Engineer: The target is a protein from Desulfovibrionaceae, possibly a single domain of it, and the binder is an antibody Fv.

Target sequence: MEISGQLEIGYQDDQGCFHKTFTMRLATLEDIEKAIEAAGIGASTARIRRYEWARTLTQLGSFKDEAITPEMLATLASTEFGILEDAQETLRGKLKAVSNASKNTEC

Starting design: VH: QVQLQESGPGLVKPSQTLSLTCSFSGFPDPPSDLEFGWIRQPSGKGLEWLAYIFVHNRKFYNPSLKSRLTISKDTSKNQVSLKITSVTAADTAVYFCARVWFFVFDYWGQGTLVTVSS VL: DIQMTQSTSSLSASVGDRVTITCRASQRIEFYVAWYQQKPGKAVKLLIYYLKLLNSGVPSRFSGSGSGTDYTLTISSLQQEDFATYFCQQAFLIPLTFGQGTKLEIK

Computed backbone of the complex, before any changes:
């Protein structure tokens, strides 16, 4: 399950091109554990989210999966974090709707 | 050493505005990166979230009280404030501020009791 | 809104006992559950976050588990200092909501 969206300014690559489109998947518990570990002891929520999104963003412009790094996300304008947060909240809301419709998948 | 301390009026009359302040210190993060919430607990009851303030001044309010609530953060004073308008006896509770960390509350103040009474 | 229900309001136990406290979510919340300890006159403490991750400084006798909508906090060998009220909280969707609490008392 994924959601697509668009950043306002986007990521500017080494060629000066701006990458605005993104695709995000749901996080697994491993994604959360790895993001907390990578962000370091006492890291802020914003820092942990950057590490989490580096794992859960499957596309940012022309970049795919592991090519999307926490360092790239650190360069985004501060207002872009709200866009990614809203996308994540919407994606979790879709899981609620899908889960209710697919009751036969429960163990 | 991380500290959160709530400050409030103790007693407020019905229909007045309740103003609460939380002073914070000792976090390694810059104040602008800190996120906070206000939670209350009526005597012998559970915890009820009231409002959050996230980075970039993003604010969320409990829908059951939304029109009555205002949350703000003053990074120059290291303070988070909550106002509740038009209070009634139902607003009598212990009020906590807490740091929001990754959608959980990892540091809490000790709480301040507010009683709404004539 | 997601309701968190702790059907047991009070539980009696002795030092050394294994204790379980349960919490039920009104919908699936995956691993997005936290547990808190509250003692009179003391600040509330975060014990467990994201299902099973132990907060810094929390003794290893505390553990969390669950799936679907049913979650448990376990204290493997109850200590004198563990007599307190315990709350669950969902971190899946805003607004973040709490259970009513379970008071753990000396038998």
């Amino acid at each position: 399950m994924e959601i697509s969206g668009q950043l306002e300014i986007g990521y500017q690559d080494d060629q000066g091109c701006f990458h605005k489109t993104f695709t995000m998947r749901l996080a697994t518990l491993e994604d959360i554990e790895k993001a907390i570990e990578a962000a370091g002891i006492g890291a802020s929520t914003a820092r942990i989210r950057r590490y989490e999104w580096a794992r859960t963003l499957t596309q940012l412009g022309s970049f795919k999966d592991e090519a999307i790094t926490p360092e790239m996300l650190a360069t985004l304008a501060s207002t872009e974090f709200g866009i990614l947060e809203d996308a994540q909240e919407t994606l979790r809301g879709k899981l609620k709707a899908v889960s209710n419709a697919s009751k036969n998948t429960e163990c | 050493q991380v500290q959160l301390q709530e400050s409030g009026p103790g007693l407020v009359k019905p229909s007045q505005t309740l103003s609460l302040t939380c002073s914070f210190s000792g976090f390694p993060d810059p104040p602008s990166d800190l996120e906070f919430g206000w939670i209350r607990q009526p005597s012998g009851k559970g915890l009820e979230w009231l409002a959050y303030i996230f980075v970039h001044n993003r604010k969320f309010y409990n829908p059951s009280l939304k029109s009555r609530l205002t949350i703000s953060k003053d990074t120059s004073k290291n303070q988070v404030s909550l106002k509740i308008t038009s209070v009634t006896a139902a607003d009598t509770a212990v009020y906590f501020c807490a740091r929001v960390w990754f959608f959980v509350f990892d540091y809490w103040g000790q709480g301040t009791l507010v009683t709404v009474s004539s | 809104d997601i309701q968190m229900t702790q059907s047991t309001s009070s539980l009696s136990a002795s030092v050394g006992d294994r204790v379980t406290i349960t919490c039920r979510a009104s919908q699936r919340i995956e691993f997005y559950v936290a547990w808190y300890q509250q003692k009179p006159g003391k600040a509330v403490k975060l014990l467990i976050y994201y299902l099973k991750l132990l907060n810094s400084g929390v003794p290893s006798r505390f553990s969390g588990s669950g799936s679907g909508t049913d979650y448990t906090l376990t204290i493997s060998s109850l200590q004198q200092e563990d007599f307190a009220t315990y709350f669950c909280q969902q971190a899946f969707l805003i607004p973040l909501t709490f259970g009513q609490g379970t008071k753990l008392e000396i038998k």

How does this design sit on the target?

Analyst: All structures and binding effects here are computed predictions, with no experimental measurement behind them. Numbering is sequential along each chain; HC and LC mark the binder's heavy and light chains, and residues without either label are the target's.

The site is mostly helical. In CDR-H3, HC Trp101 and HC Phe102 rest against the surface around target Ile48, while HC Arg58 forms salt bridges with target Glu85 and Asp86. The light chain covers target Leu29 and Ile32, and its CDR-L3 runs alongside Glu89, Arg92 and Leu95.

Engineer: What does the substitution HC F102Y do?

Analyst: The modelled interface is about the same. HC Phe102 contacts target Ile32, Ile36, Ile48, Arg49 and Glu52, and its backbone hydrogen-bonds to Thr45. Tyrosine keeps most of that packing and bonds to Glu52, but the Thr45 bond is gone, which may make an even trade. The starting design remains the current lead.

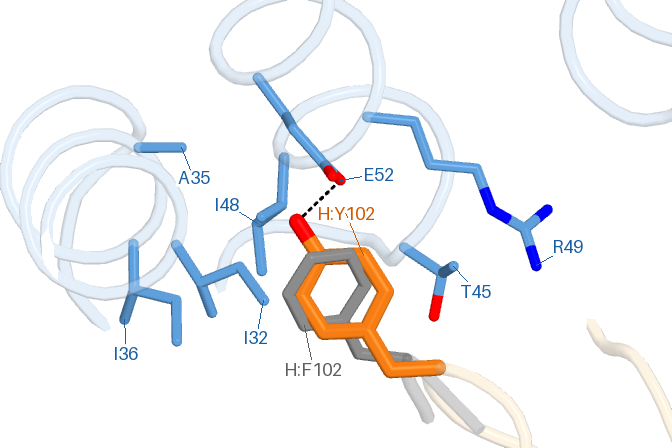
HC F102Y, with the old side chain gray, the new one orange and target residues blue, including Ile36, Ile48, Arg49 and Glu52. Only one of the repeated predictions is pictured each time, with dashes for its possible hydrogen bonds; the text follows the consensus of the predictions, so the two can differ.

Engineer: And LC A91Y, in CDR-L3?

Analyst: It leaves the modelled interface essentially level. Alanine only grazes target Arg92, and the much larger tyrosine does no more. Some packing disappears elsewhere, including that of HC Phe102 on target Ile36, without evident cost. The substitution is not kept.

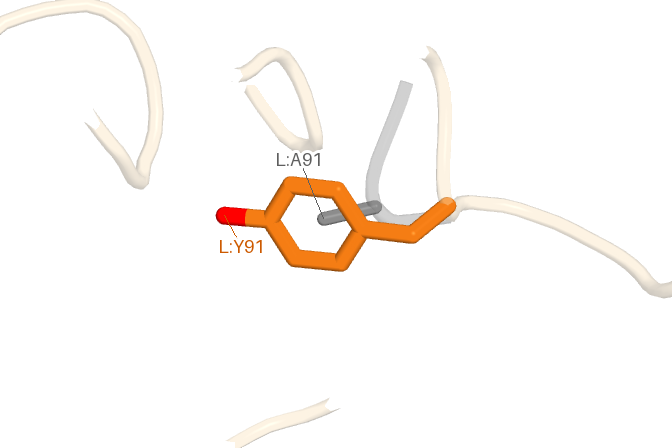
LC A91Y, with no target residue near enough to be drawn.

Engineer: What about HC E35W, LC F92W and LC I94E in one step?

Analyst: The modelled interface deteriorates, so all three are dropped. In the current lead, HC Glu35 of CDR-H1 pairs with target Arg49, LC Phe92 lies against Arg92 and Leu95, and LC Ile94 meets Glu89. The variant cannot be placed reliably, so its contacts are unknown. A glutamate beside Glu89 could be repelled, and the tryptophans could crowd their neighbours, but no single substitution can be blamed.

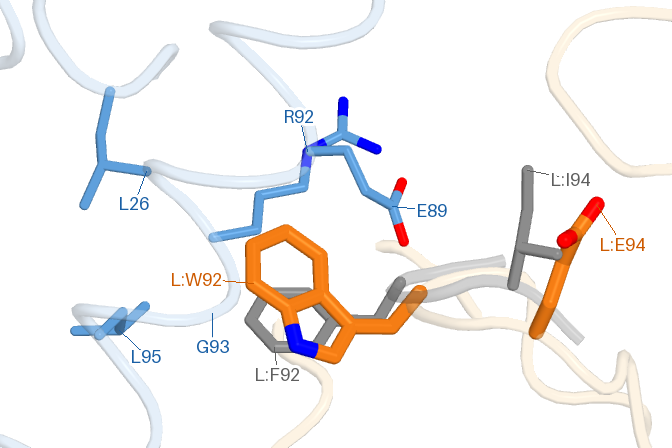
LC F92W and LC I94E, laid onto the earlier design's pose, with target Glu89, Arg92 and Leu95.

Engineer: How does LC F31L, in CDR-L1, fare?

Analyst: Here the modelled interface deteriorates. The phenylalanine ring spans target Thr28, Leu29 and Ile32, where a loop meets a helix. With leucine there is no dependable binding pose, which suggests that this version of the binder relies on the ring's broad coverage. LC Phe31 stays.

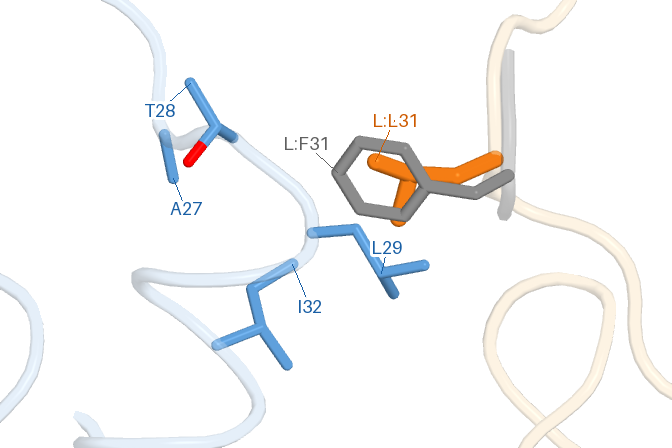
LC F31L beside target Ala27, Thr28, Leu29 and Ile32.

Engineer: What happens with HC F102L, in CDR-H3?

Analyst: The modelled interface improves greatly, and this becomes the current lead. Leucine retains the packing on target Ile36 and Ile48 and the backbone hydrogen bond to Thr45. It gives up Ile32, Arg49 and Glu52, and the salt bridge from HC Glu35 to Arg49 also goes.

Lost contacts alone do not explain a gain. One inference is that a smaller aliphatic side chain settles against these helical isoleucines more comfortably than the rigid ring of phenylalanine or tyrosine.

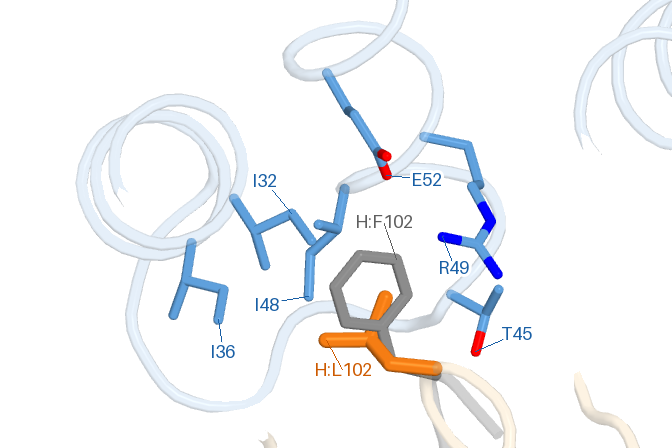
HC F102L among target Ile32, Ile36, Thr45, Ile48, Arg49 and Glu52.

Engineer: From there, what do HC L102M, LC Y50S and LC F92Q do together?

Analyst: The modelled interface deteriorates sharply, and the current lead stands. Beforehand, HC Leu102 sits against target Ile36 and Ile48, LC Tyr50 of CDR-L2 covers Ile32, and LC Phe92 covers Arg92 and Leu95. Afterwards, no trustworthy arrangement emerges. Exchanging two rings for smaller polar groups plausibly removes useful packing, and methionine is more flexible than leucine, but these effects cannot be separated.

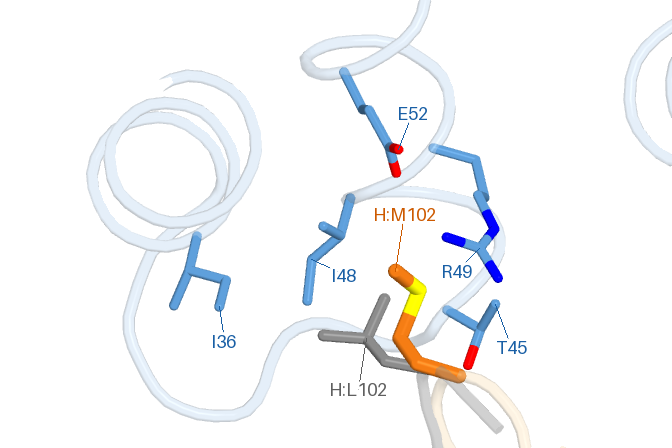
HC L102M, overlaid on the earlier design's pose, with target Ile36, Thr45, Ile48 and Arg49.

Engineer: What about HC H56F, in CDR-H2?

Analyst: The modelled interface holds steady. Histidine touches target Ser78 and hydrogen-bonds to its backbone. Phenylalanine cannot make that bond, but it reaches Phe81 as well as Ser78, so added nonpolar contact may offset the loss. HC His56 is retained.

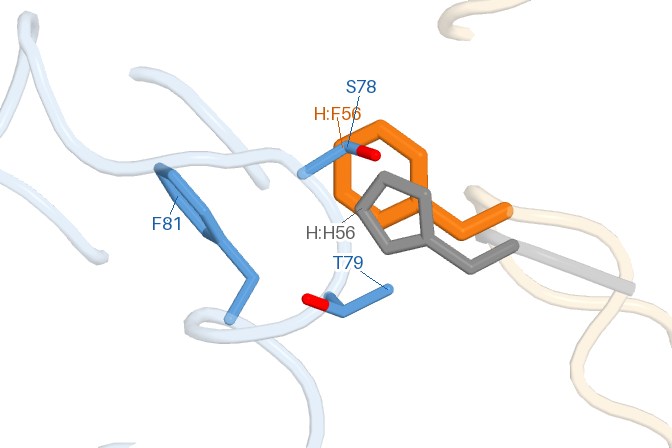
HC H56F next to target Ser78, Thr79 and Phe81.

Engineer: And the step combining HC D29E, LC Y32F and LC F92R?

Analyst: With these, the modelled interface deteriorates badly, and none is kept. In the current lead, HC Asp29 hydrogen-bonds to the backbone of target Ser44, LC Tyr32 contacts Ile32 and Arg92, and LC Phe92 both packs against Arg92 and bonds to it through its own backbone. The variant's placement is too uncertain to read.

An arginine beside target Arg92 could be repelled. Every combination replacing LC Phe92 has fared worse, which hints that the ring matters, though it never changes alone.

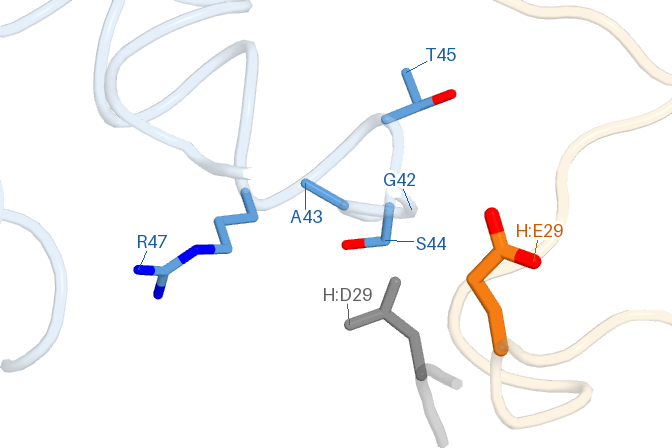
HC D29E near target Gly42, Ala43, Ser44, Thr45 and Arg47.

Engineer: What comes of LC R28K, in CDR-L1?

Analyst: There is little change in the modelled interface. Arginine rests on target Ser99 and forms a salt bridge with Glu106. Lysine keeps the charge but loses the bridge and only brushes Ser99, so that pairing appears to contribute little. The current lead is unchanged.

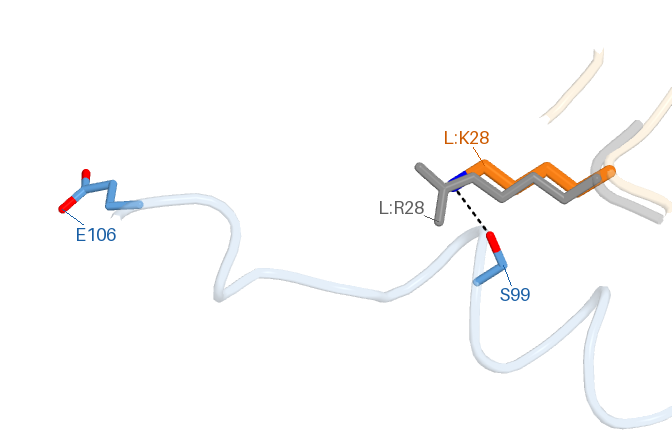
LC R28K with target Ser99 and Glu106.

Engineer: And HC P28S, in CDR-H1?

Analyst: The modelled interface stays much as it is. Both proline and serine merely skim target Gly42, in a loop. Serine permits a freer backbone and adds a hydroxyl, but gains no partner on the target, and it is not carried forward.

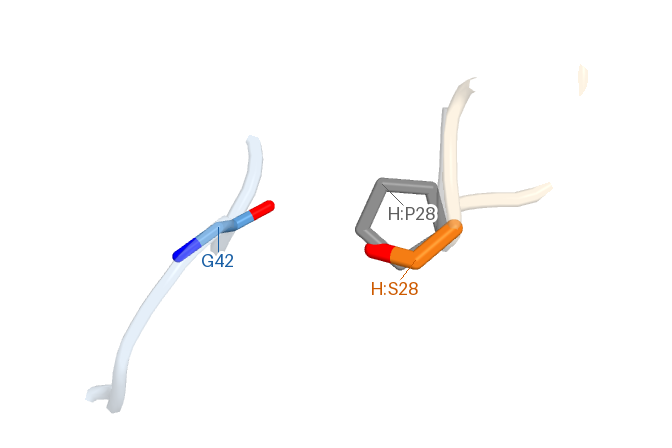
HC P28S beside target Gly42.

Engineer: What does HC D29G do, one position along?

Analyst: The modelled interface neither improves nor deteriorates appreciably. Glycine loses the aspartate's packing and hydrogen bond at target Ser44 and has no lasting contact of its own, while HC Glu35 picks up Thr45. The bond to this target loop therefore looks dispensable. The current lead stays as it is.

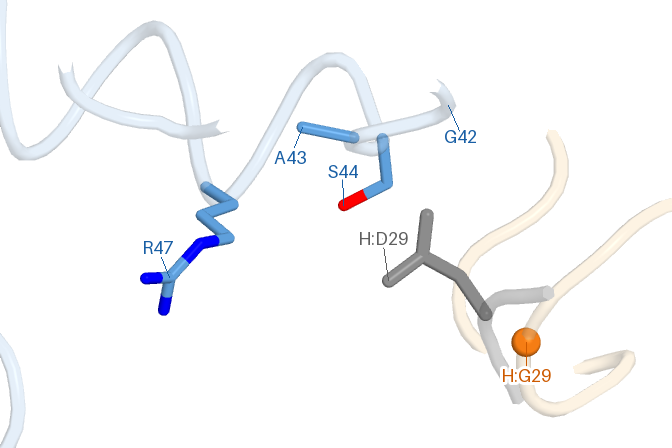
HC D29G facing target Gly42, Ala43, Ser44 and Arg47.

Engineer: How about LC I94K, in CDR-L3?

Analyst: The modelled interface improves, and the lysine joins HC Leu102 in the current lead. Isoleucine packs against target Glu89 and hydrogen-bonds to it through the binder's backbone. Lysine preserves both interactions and adds a salt bridge. Its long chain and positive tip suit an acidic helix residue, so charge pairing may help, although removing isoleucine's branch near the backbone could also matter.

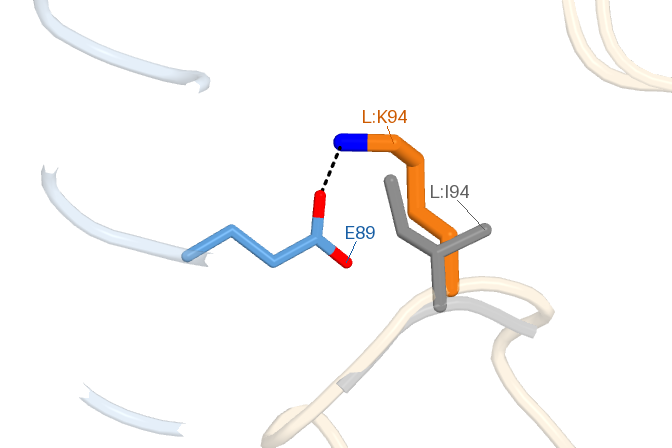
LC I94K with target Glu89.

Engineer: What follows from HC D29L, HC F54A and HC F103L together?

Analyst: This step improves the modelled interface, and all three enter the current lead. HC Leu29 still lies against target Ser44, without aspartate's hydrogen bond. HC position 54, in CDR-H2, has no stable target contact as either phenylalanine or alanine. In CDR-H3, HC Phe103 rests on target Glu85, whereas leucine only grazes Arg49 and Arg92.

Elsewhere, LC Leu93 gains packing on target Arg92, and LC Tyr50 loses contact with target Leu29. These contacts do not readily explain the gain. Removing bulky rings may let the loops settle better, but the credit belongs to the set.

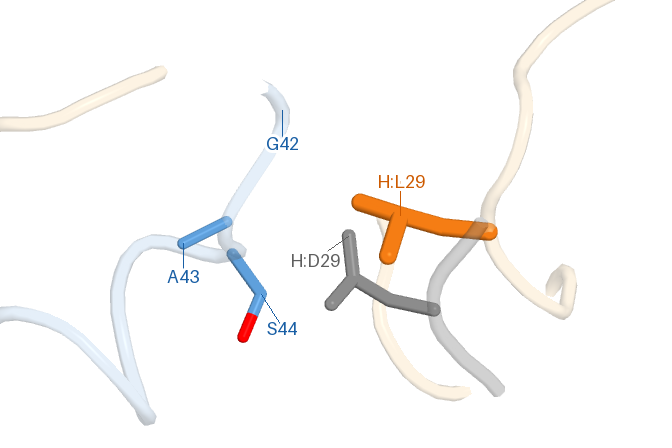
HC D29L alongside target Gly42, Ala43 and Ser44.

Engineer: What does LC K94L do on that background?

Analyst: The modelled interface comes out about equal. Leucine loses the salt bridge to target Glu89 but keeps the backbone hydrogen bond. Meanwhile HC His56 gains contact with target Phe81, and HC Glu35 meets Thr45 while approaching the like-charged Glu85.

So the salt bridge is not essential here. Those shifts may compensate, or lysine and leucine may both benefit from lacking isoleucine's branch near the backbone. LC Lys94 stays.

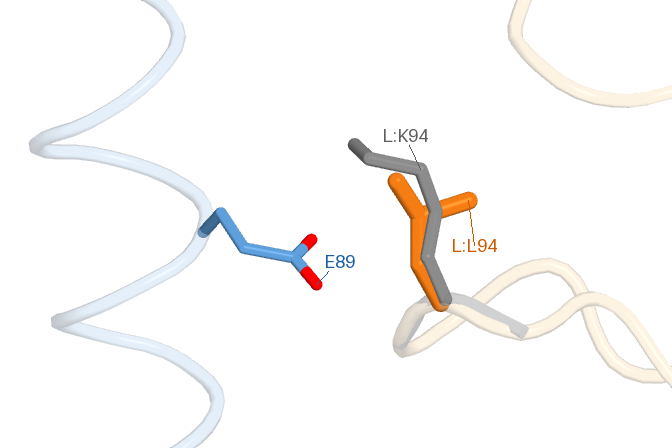
LC K94L with target Glu89.

Engineer: And LC F31L, now made in the current lead?

Analyst: This time the modelled interface is roughly unchanged. Leucine keeps target Leu29 but lets go of Thr28 and Ile32, and LC Tyr32 also loses Ile32. In return, LC Tyr50 hydrogen-bonds to target Arg49 and LC Leu53 reaches target Leu29.

The same substitution harms the starting design, so the intervening changes seem to make the binder less dependent on this ring. With no gain, the leucine is not adopted.

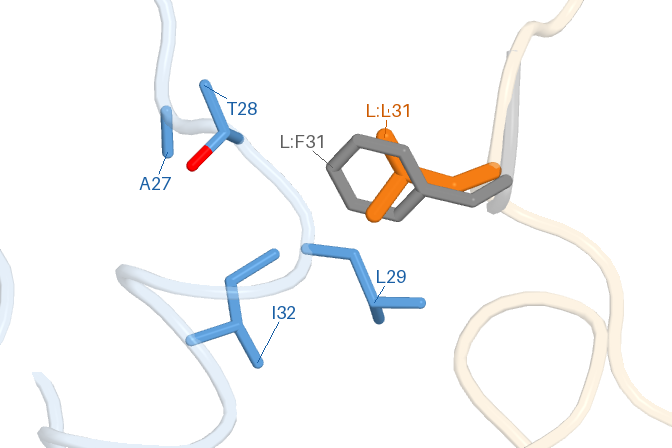
LC F31L against target Ala27, Thr28, Leu29 and Ile32.

Engineer: What about LC R28S?

Analyst: It makes no real difference to the modelled interface. In the current lead, the arginine only skims target Ser99, and the short, neutral serine has no persistent contact. Together with the lysine result, this suggests that the position needs neither length nor charge. The substitution is not kept.

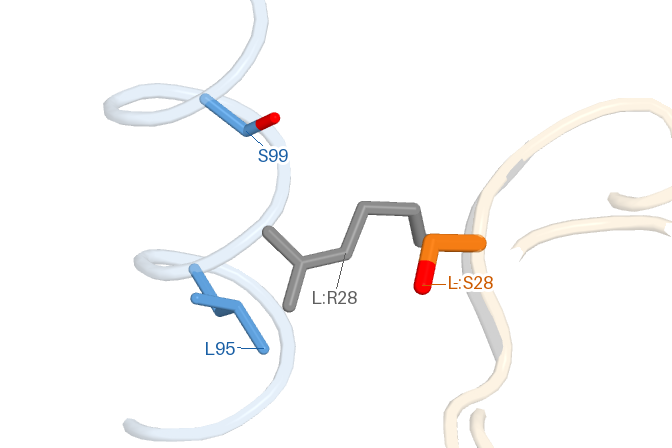
LC R28S near target Leu95 and Ser99.

Engineer: Which design comes out best overall?

Analyst: The one carrying HC D29L, HC F54A, HC F102L, HC F103L and LC I94K. Its modelled interface improves greatly on the start and is predicted with confidence.

Final design: VH: QVQLQESGPGLVKPSQTLSLTCSFSGFPLPPSDLEFGWIRQPSGKGLEWLAYIAVHNRKFYNPSLKSRLTISKDTSKNQVSLKITSVTAADTAVYFCARVWLLVFDYWGQGTLVTVSS VL: DIQMTQSTSSLSASVGDRVTITCRASQRIEFYVAWYQQKPGKAVKLLIYYLKLLNSGVPSRFSGSGSGTDYTLTISSLQQEDFATYFCQQAFLKPLTFGQGTKLEIK

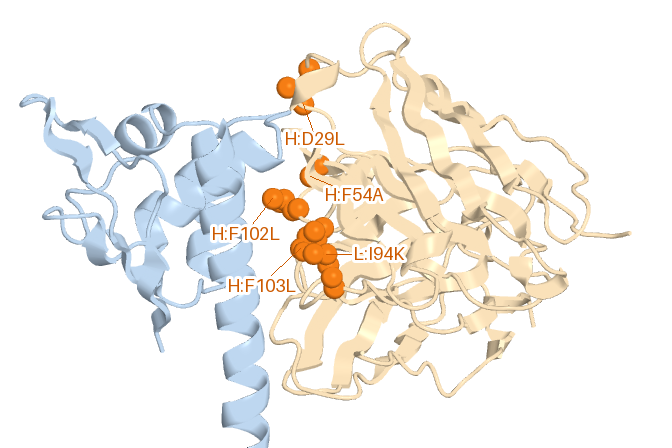
The whole final complex, with the target pale blue, the binder pale orange and side chains that differ from the start as orange spheres.

Engineer: So what does this target want from a binder?

Analyst: The predictions most clearly favor leucine over an aromatic ring at HC 102, against target Ile36 and Ile48, with the backbone bonded to Thr45. Beside it, HC Trp101 covers Ile48, and HC Arg58 supplies a positive charge for Glu85 and Asp86, though neither is varied.

Along the target helix bearing Glu89 and Arg92, they favor backbone hydrogen bonds from CDR-L3, phenylalanine at LC 92 and lysine at LC 94, where leucine does about as well in the final background. Aromatic side chains at LC 31, 32 and 50 cover the patch around target Ile32. By contrast, HC 28, HC 29, HC 56 and LC 28 tolerate the single substitutions tried, and smaller residues at HC 54 and HC 103 are favored as a set with HC Leu29.

The predictions argue against shrinking LC Phe31 in the starting background. On the weaker evidence of combined steps, they also discourage stripping light-chain rings or placing like charges beside target Glu89 and Arg92.